# Fitting a nanobody to a bacterial DUF3224 protein

The target, a bacterial DUF3224 domain-containing protein, offers a site made of beta strands bordered by loops. Greasy side chains lie there among hydroxyls, charged groups and backbone atoms, so a binder has to cover nonpolar surface without leaving buried polar groups short of partners. The structures here are models, and every effect on binding is a prediction drawn from them, not a measurement.

Target sequence: MNPIAKGHFDIQLEPQTLSGVAESTGLGRLSLNKTYHGDLQATSQGEMLSFRSSTQGSAGYVAMEKVSGTLHGRSGTFVLQHSATMTRGAPAQSIDVVPDSGTDALSGISGSLIITIADGKHFYAFDYALPEARDGAHG

Starting nanobody (VHH): EVQLVESGGGLVQTGDSLRLSCAASGSILGILDEAWFRQAPGKQRELVARVFVMGIITYADFAKVRFTISRDTAKQTVYLQMSSLRPEDTAVYYCAVYKRGKTYWGQGTQVTVSS

Co-folded model of the target and the binder:
């Protein structure tokens, strides 16, 4: 059974200029900056590309963010990749650790994260694994 | 072109709640975010809150506790729920959308909070 880190985060998104080839596509580009609270105590920086279609409630985004801080007392960095859609109001998301992106005490980290938005707040549940945690964390 | 119409403003007392609405008409293709801004007399227009694709939300620090932005995608409507209102919240509140590098503004709705 993998540990699950839970908490909430604050996020700032800032519109950015698209590359010249993408100027007329209707895509959005955003920088992101997060502060994670709870079991993951970290900051992150990254990039997001997004699109909202002409159909109400349909949209998607992709993002990459580098997370730096402490996860259940272990310090290091790792990268999360996001792929998410909304289909006429129905959300679907995949947010995963980029393979071999972990450093320091987080070297070898893998896992998946779920974001839930409620009452204007962003909650996360991060189901992760570390190689040493699998072999003998429980003795 | 997108057009925005705000409603729900008015005169209220300290401690009251108020819900602002912003109805969008026209094309929503390529809208990056919807936002609420406010402008008090003699002050610069300031961001209150934004809602992005997928319902991702950001707030200005002053709004984080007492205000909630939300979007009803079926109705193309964005709301600002304001609670525990104070006299310093008195301002014209503007709805805005950011689309293809350009911000589109509504006409604004006045909120006045008396003692």
């Amino acid at each position: 059974m993998n540990p699950i880190a839970k908490g909430h985060f604050d996020i700032q998104l800032e519109p950015q200029t698209l590359s010249g080839v993408a100027e007329s596509t209707g895509l959005g580009r955003l920088s992101l900056n997060k502060t994670y609270h709870g079991d993951l105590q970290a900051t992150s920086q990254g990039e997001m590309l997004s699109f909202r279609s002409s159909t109400q409630g349909s949209a998607g985004y992709v993002a990459m963010e580098k997370v730096s801080g402490t996860l259940h007392g272990r310090s290091g960095t790792f990268v999360l990749q996001h792929s998410a859609t909304m289909t006429r109001g129905a959300p679907a998301q995949s947010i995963d650790v980029v393979p071999d992106s972990g450093t320091d005490a987080l070297s070898g980290i893998s896992g998946s994260l779920i974001i839930t938005i409620a009452d204007g707040k962003h909650f996360y549940a991060f189901d992760y694994a570390l190689p040493e945690a699998r072999d003998g964390a429980h003795g | 072109e997108v057009q925005l119409v705000e409603s729900g403003g008015g005169l209220v007392q300290t401690g009251d709640s108020l819900r602002l609405s912003c109805a969008a008409s026209g094309s929503i293709l390529g809208i990056l975010d919807e936002a609420w801004f406010r402008q008090a007399p003699g002050k610069q227009r300031e961001l209150v809150a934004r809602v992005f694709v997928m319902g991702i939300i950001t707030y200005a620090d002053f709004a984080k506790v007492r205000f909630t932005i939300s979007r009803d995608t079926a109705k193309q409507t964005v709301y600002l729920q304001m609670s525990s209102l104070r006299p310093e919240d008195t301002a014209v509140y503007y709805c805005a959308v950011y689309k293809r590098g350009k911000t589109y503004w509504g006409q604004g709705t006045q909120v006045t909070v008396s003692s």

Residues are numbered sequentially along each chain, not by an antibody scheme. All edits are in the binder. Each variant is built on and compared with the reference, the best design so far.

## 1. What does I56Y do in CDR2?

I56Y outperforms the starting design in silico and becomes the reference. The isoleucine lies against target I11 and L13. Tyrosine instead reaches target F9, M48, Y61, I115 and I117, and hydrogen-bonds to Y61. Its ring and hydroxyl seem well suited to a greasy patch containing a polar partner.

Nearby, binder I57 meets target G120, while binder T58 touches Q12 and hydrogen-bonds to the I11 backbone. A backbone hydrogen bond between binder G30 and target R52 is lost.

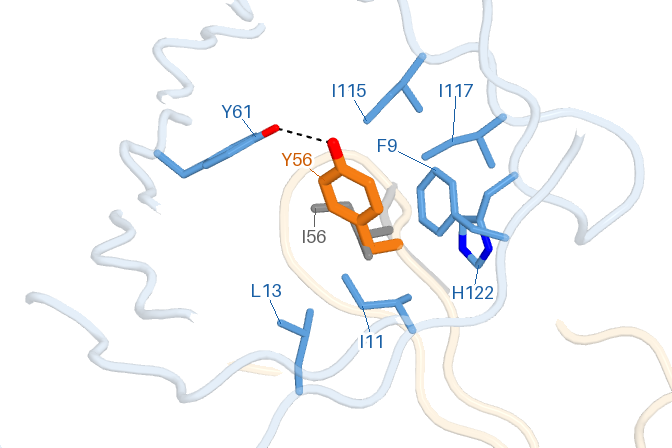
I56Y among target F9, I11, L13, Y61, I115 and I117, with the old side chain gray, the new one orange and target residues blue. Only one of the repeated predictions is pictured each time, with dashes for its possible hydrogen bonds; the text goes by what most predictions agree on, which may be fewer bonds.

## 2. How does I57L fare next door?

The score puts I57L about level with the reference, which stays. Both isomers touch target G120 and hydrogen-bond to H122 through their own backbone, an interaction that needs no particular side chain. Elsewhere, binder G30 regains its bond to target R52 and binder T58 loses its bond to I11, with little net effect.

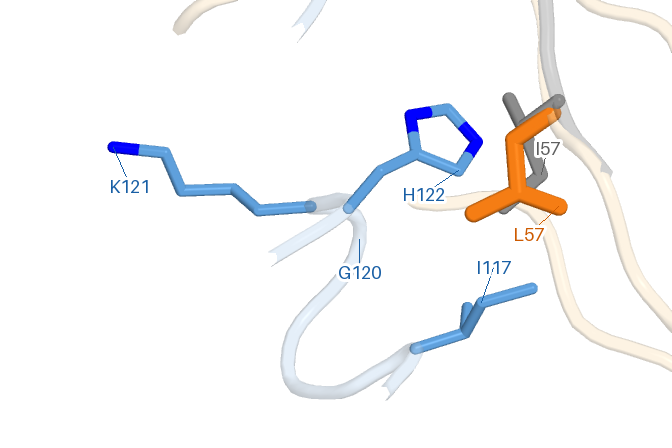
I57L beside target I117, G120 and H122.

## 3. What follows from L32Q in CDR1?

This variant is predicted to bind worse and is dropped. Leucine rests on target P15 and L30, whereas glutamine touches G28 and L30 but leaves P15. Binder V53 also loses target Y61. The likely cost is placing a polar amide, with no hydrogen bond to compensate, against hydrocarbon surface.

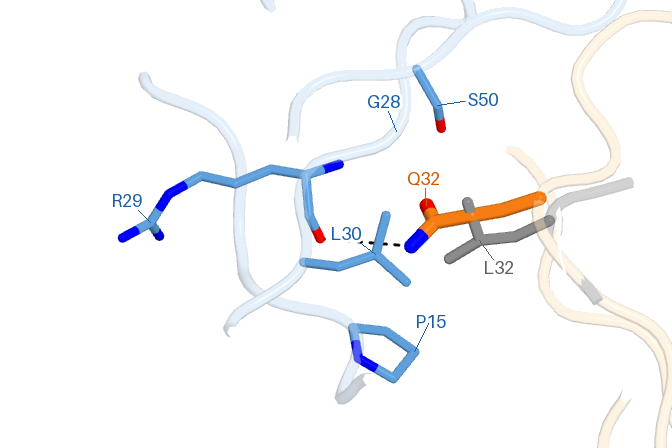
L32Q near target P15, G28 and L30.

## 4. What is the effect of R50Y in CDR2?

Predicted binding is about the same, so the reference is unchanged. Arginine forms a salt bridge with target E14, while tyrosine finds no lasting partner. Binder L32 also leaves target P15 and L30. A new salt bridge between binder D33 and target R52 may offset these losses, but in any case the E14 pairing appears dispensable.

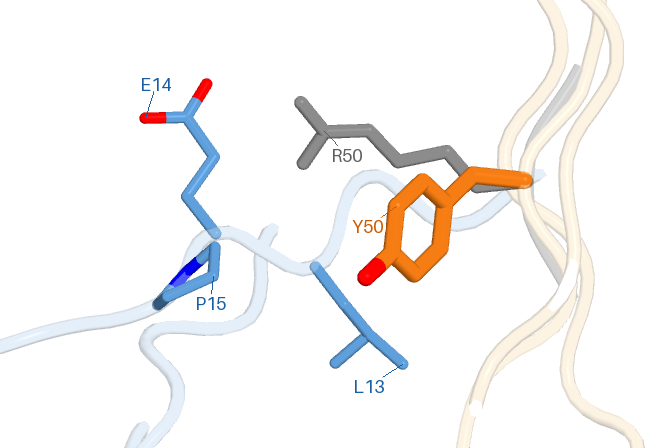
R50Y next to target L13, E14 and P15.

## 5. How does M54W compare in CDR2?

M54W is far inferior by the score and is discarded. Methionine fits against target Y61, A84, T85 and M86. Tryptophan keeps Y61 and M86 but trades the others for S50 and A59. Binder L32 moves from target P15 and L30 to S50 and F51, and binder V53 loses S50. The broad, rigid indole probably cannot settle where the flexible chain does, and disturbs the fit well beyond its own position.

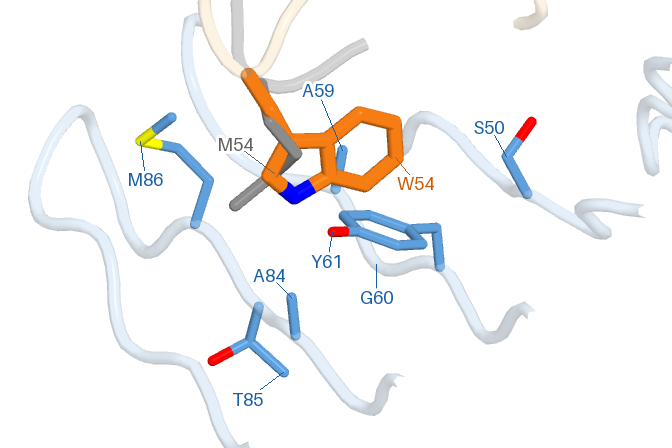
M54W with target S50, A59, Y61, A84, T85 and M86.

## 6. What happens with T58M in CDR2?

T58M performs on a par with the reference in silico and is not adopted. Methionine keeps threonine's contact with target Q12, but has no hydroxyl to bond with the I11 backbone. That hydrogen bond therefore seems to be optional.

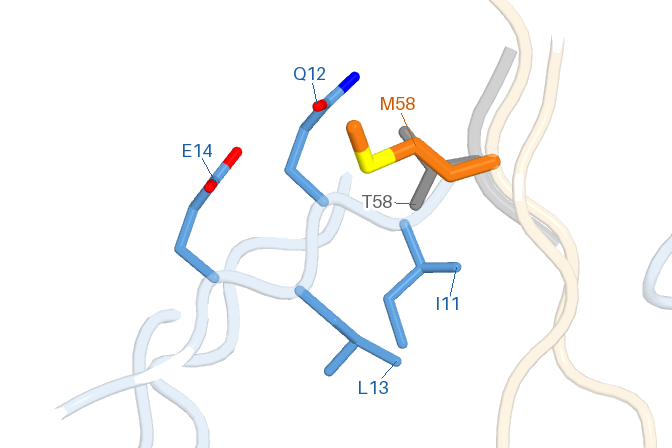
T58M alongside target I11, Q12 and L13.

## 7. What comes of I28V in CDR1?

The score hardly changes, and the reference stands. Isoleucine only grazes target S54, and valine, one carbon smaller, has no persistent contact. There appears to be little to lose at this peripheral position.

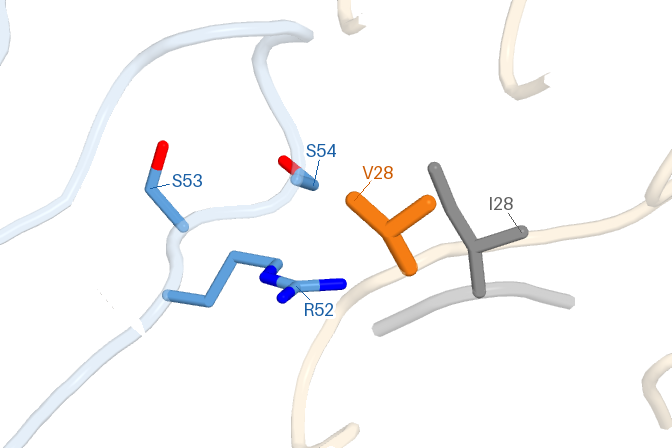
I28V near target R52, S53 and S54.

## 8. What does T58L do?

T58L underperforms by a wide margin in silico and is set aside. Leucine keeps target Q12 and gives up the hydrogen bond to I11, but so does the tolerated methionine, so that loss is a poor explanation. Here binder L32 also loses target P15 and L30, and binder V53 loses Y61. Leucine's forked end may shift the binder in a way that an unbranched chain avoids.

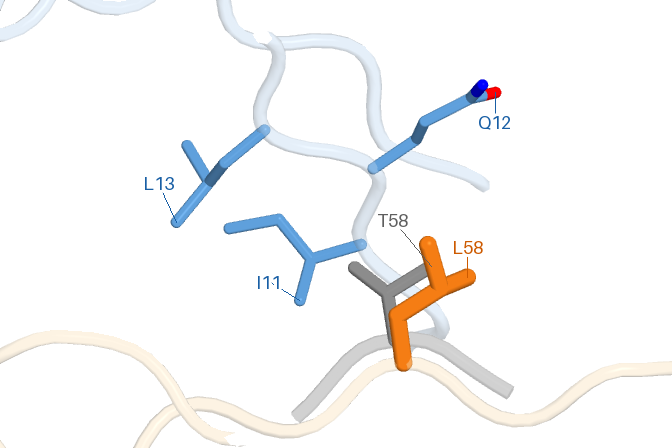
T58L alongside target I11, Q12 and L13.

## 9. How do the edits L29S/T58V/Y98R fare together?

The combination is superior by the score, and all three edits join Y56 in the new reference. In CDR1, serine 29 keeps target S54 but releases S53. In CDR2, valine 58 keeps Q12 without threonine's hydrogen bond. In CDR3, arginine 98 replaces tyrosine against P15.

Binder I28 also gains target Q56, and the backbone bond from binder G30 to target R52 returns. A better-seated CDR1 is a plausible reason for the gain, but no single edit can be credited.

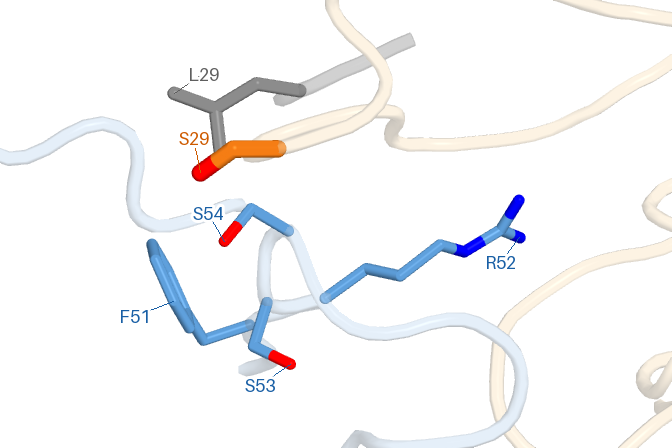
L29S beside target F51, R52, S53 and S54.

## 10. What does S29N/I57E/R98P bring?

Binding is predicted to be much worse, and none of these edits is kept. Asparagine 29 merely brushes target F51 through S54, where serine sits against S54. Glutamate 57 retains the backbone bond to H122 and adds a hydrogen bond to the G120 backbone. Proline 98 loses P15.

Binder I28 comes away from target S54 and Q56, and the bond from binder G30 to R52 disappears. Loosening in both CDR1 and CDR3 could explain the drop, although the blame cannot be divided among the edits.

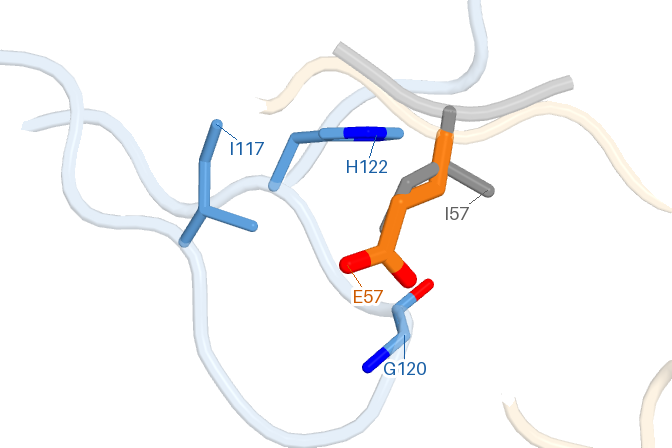
I57E near target I117, G120 and H122.

## 11. Where does M54L/I57T/V58T leave the design?

It ends up roughly tied by the score, so the reference is retained. Leucine 54 keeps methionine's partners and adds target A59 and G60. Threonine 57 preserves the backbone bond to H122 and adds hydrogen bonds to H122 and the G120 backbone. Threonine 58 touches Q12, as valine does.

The extra contacts bring no net gain. New hydrogen bonds may only replace those made with water, or the edits may offset one another.

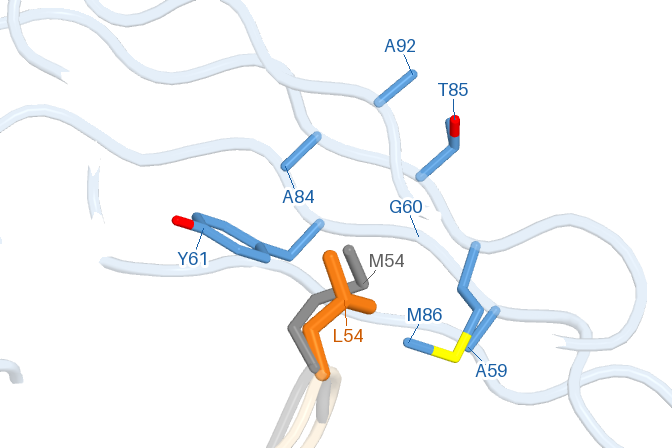
M54L among target A59, G60, Y61, A84, T85 and M86.

## 12. What is the result of I31Y in CDR1?

I31Y underperforms in silico and goes no further. Both side chains lie against target R52, so the larger ring finds no new partner. Binder M54 gains target A59, while binder V53 loses Y61. The ring may nudge CDR2, but the contacts give no clear cause.

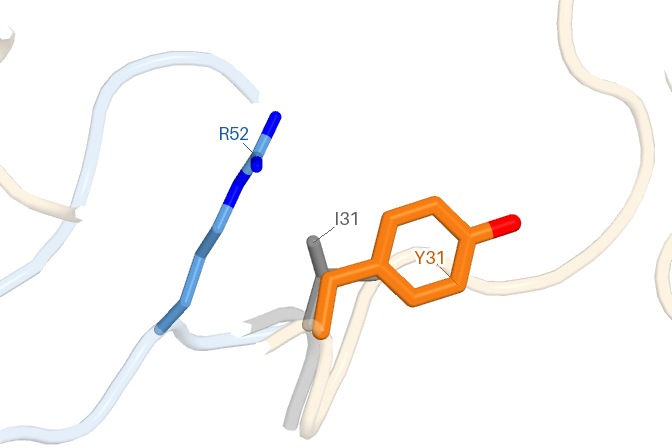
I31Y beside target R52.

## 13. How does M54V fare?

Predicted binding is worse with valine, so methionine stays. Valine still touches target Y61 and M86 but loses A84 and T85, and a new contact between binder Y59 and target G120 does not make up for it. Taken with the tryptophan and leucine variants, this suggests that position 54 needs reach without great bulk.

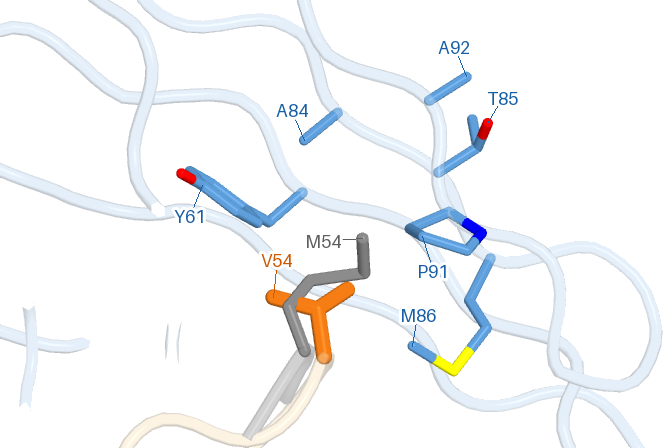
M54V with target Y61, A84, T85 and M86.

## 14. What changes with Y59S in CDR2?

Y59S is predicted to bind better and enters the reference. Tyrosine only skims target G120, and serine makes no regular contact. Binder M54 exchanges target A84 for P91, and framework R71 now lies against target R52 despite their like charges. Removing a little-used ring may let the binder settle differently, though the contacts do not establish why this helps.

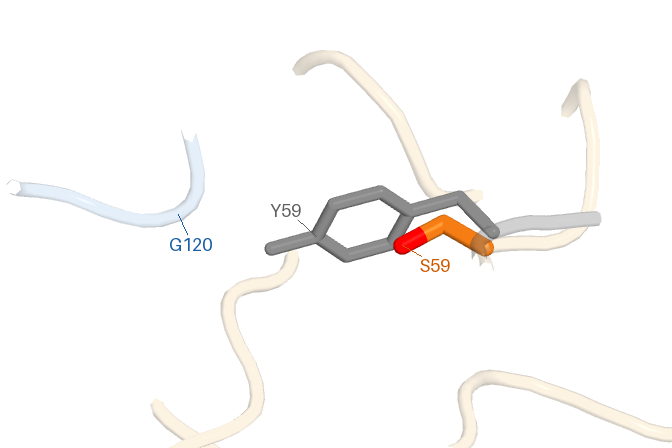
Y59S near target G120.

## 15. What does V58L do in this background?

V58L is inferior by the score, and valine is retained. In the current reference, valine touches target I11 and Q12, whereas leucine reaches only Q12. Binder M54 moves off target P91 and toward A59 and A84. Leucine again does poorly here, and since methionine is tolerated in an earlier background, shape is a likelier cause than size.

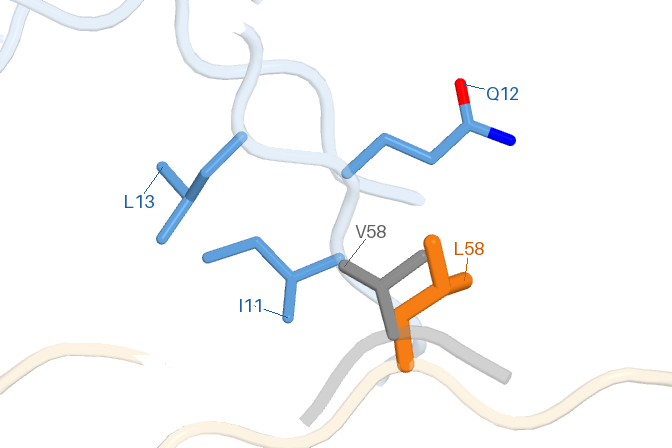
V58L alongside target I11, Q12 and L13.

## 16. How does V53N compare in CDR2?

The variant underperforms the reference in silico and is left behind. Valine nestles against target S50 and Y61. Asparagine turns instead to A59 and R52, hydrogen-bonding to the latter. Binder M54 loses target P91, and binder R71 loses its contact with R52. The new polar bond apparently does not repay the lost nonpolar fit against Y61.

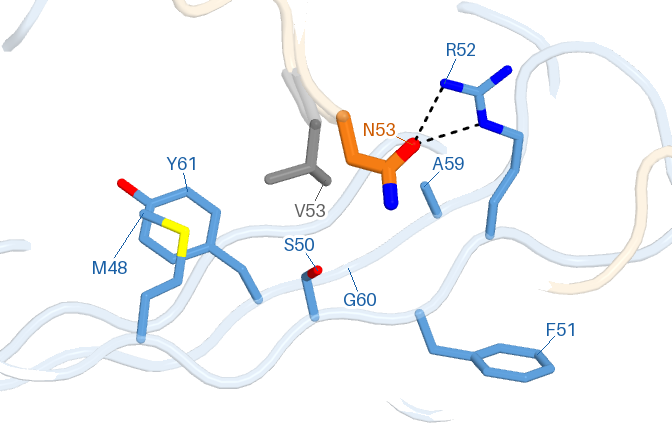
V53N among target S50, R52, A59 and Y61.

## 17. What follows from R98V in CDR3?

R98V is predicted to bind worse, so arginine remains. Arginine reaches target P15 and valine does not. Binder M54 also loses target P91, and binder R71 loses its contact with R52. Tyrosine and arginine both touch P15 while proline and valine fall short, which points to length as the useful property, more than charge.

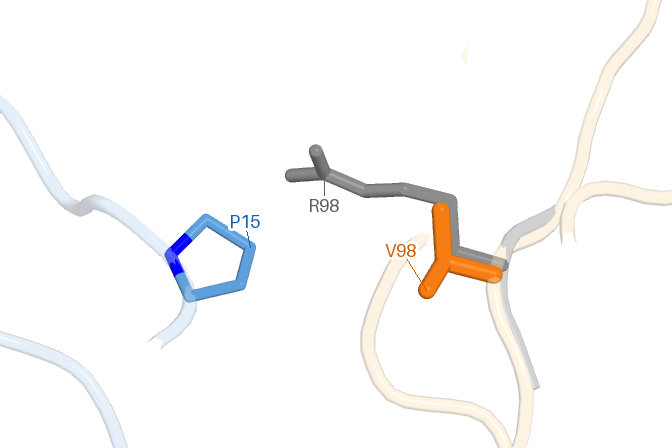
R98V near target P15.

## 18. What is the effect of G30N in CDR1?

G30N is about even with the reference by the score and is not carried forward. Asparagine preserves glycine's backbone hydrogen bond to target R52 and adds contact with G26, while binder I28 loses S54. The bond evidently does not require glycine, and the added side chain brings no net benefit.

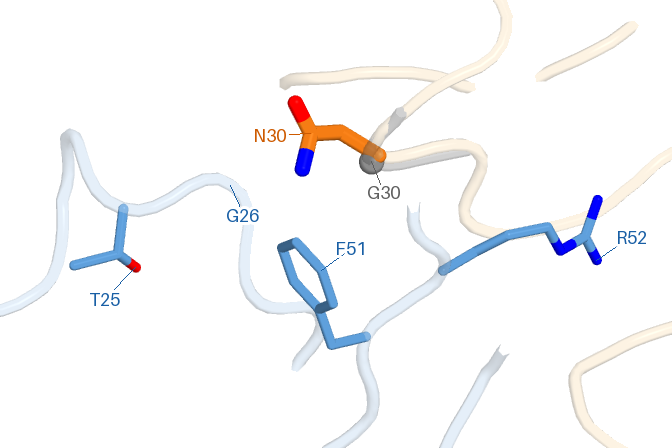
G30N with target T25, G26, F51 and R52.

## Which design comes out on top?

The best overall is the reference from variant 14, carrying L29S/I56Y/T58V/Y59S/Y98R. It is far superior to the starting design by the score, and its interface is modeled with confidence.

Final sequence: EVQLVESGGGLVQTGDSLRLSCAASGSISGILDEAWFRQAPGKQRELVARVFVMGYIVSADFAKVRFTISRDTAKQTVYLQMSSLRPEDTAVYYCAVRKRGKTYWGQGTQVTVSS

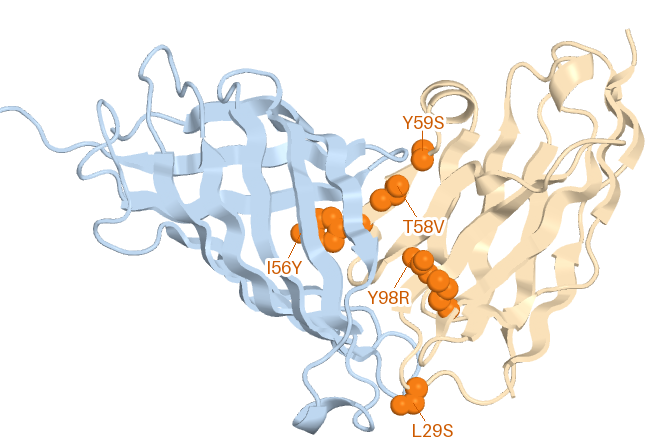
The whole final complex, with the target pale blue, the binder pale orange and side chains that differ from the start shown as orange spheres.

## What does this target want from a binder?

The predictions favor a largely nonpolar CDR2 at the center of the interface. Tyrosine at binder position 56 covers target F9, I115 and I117 and hydrogen-bonds to Y61. Position 54 suits a long, flexible side chain such as methionine against Y61, T85 and M86. Valine suits position 53 against S50 and Y61, and position 58 against I11 and Q12. Binder F52, never varied, covers L13 and L30. Position 57 bonds to H122 through its backbone and accepts some variety, while position 59 does better with serine than tyrosine.

On the other loops, the models favor leucine at binder position 32 against target P15 and L30, and a side chain at 98 long enough to reach P15. Target R52 is held by the backbone of binder residue 30, by I31 and by a salt bridge from the untested E34.

The predictions argue against polar amides at binder positions 32 and 53, tryptophan or valine at 54, tyrosine at 31, leucine at 58 and valine at 98. Added hydrogen bonds are no guarantee of better predicted binding, and seem most useful when they come with a close nonpolar fit.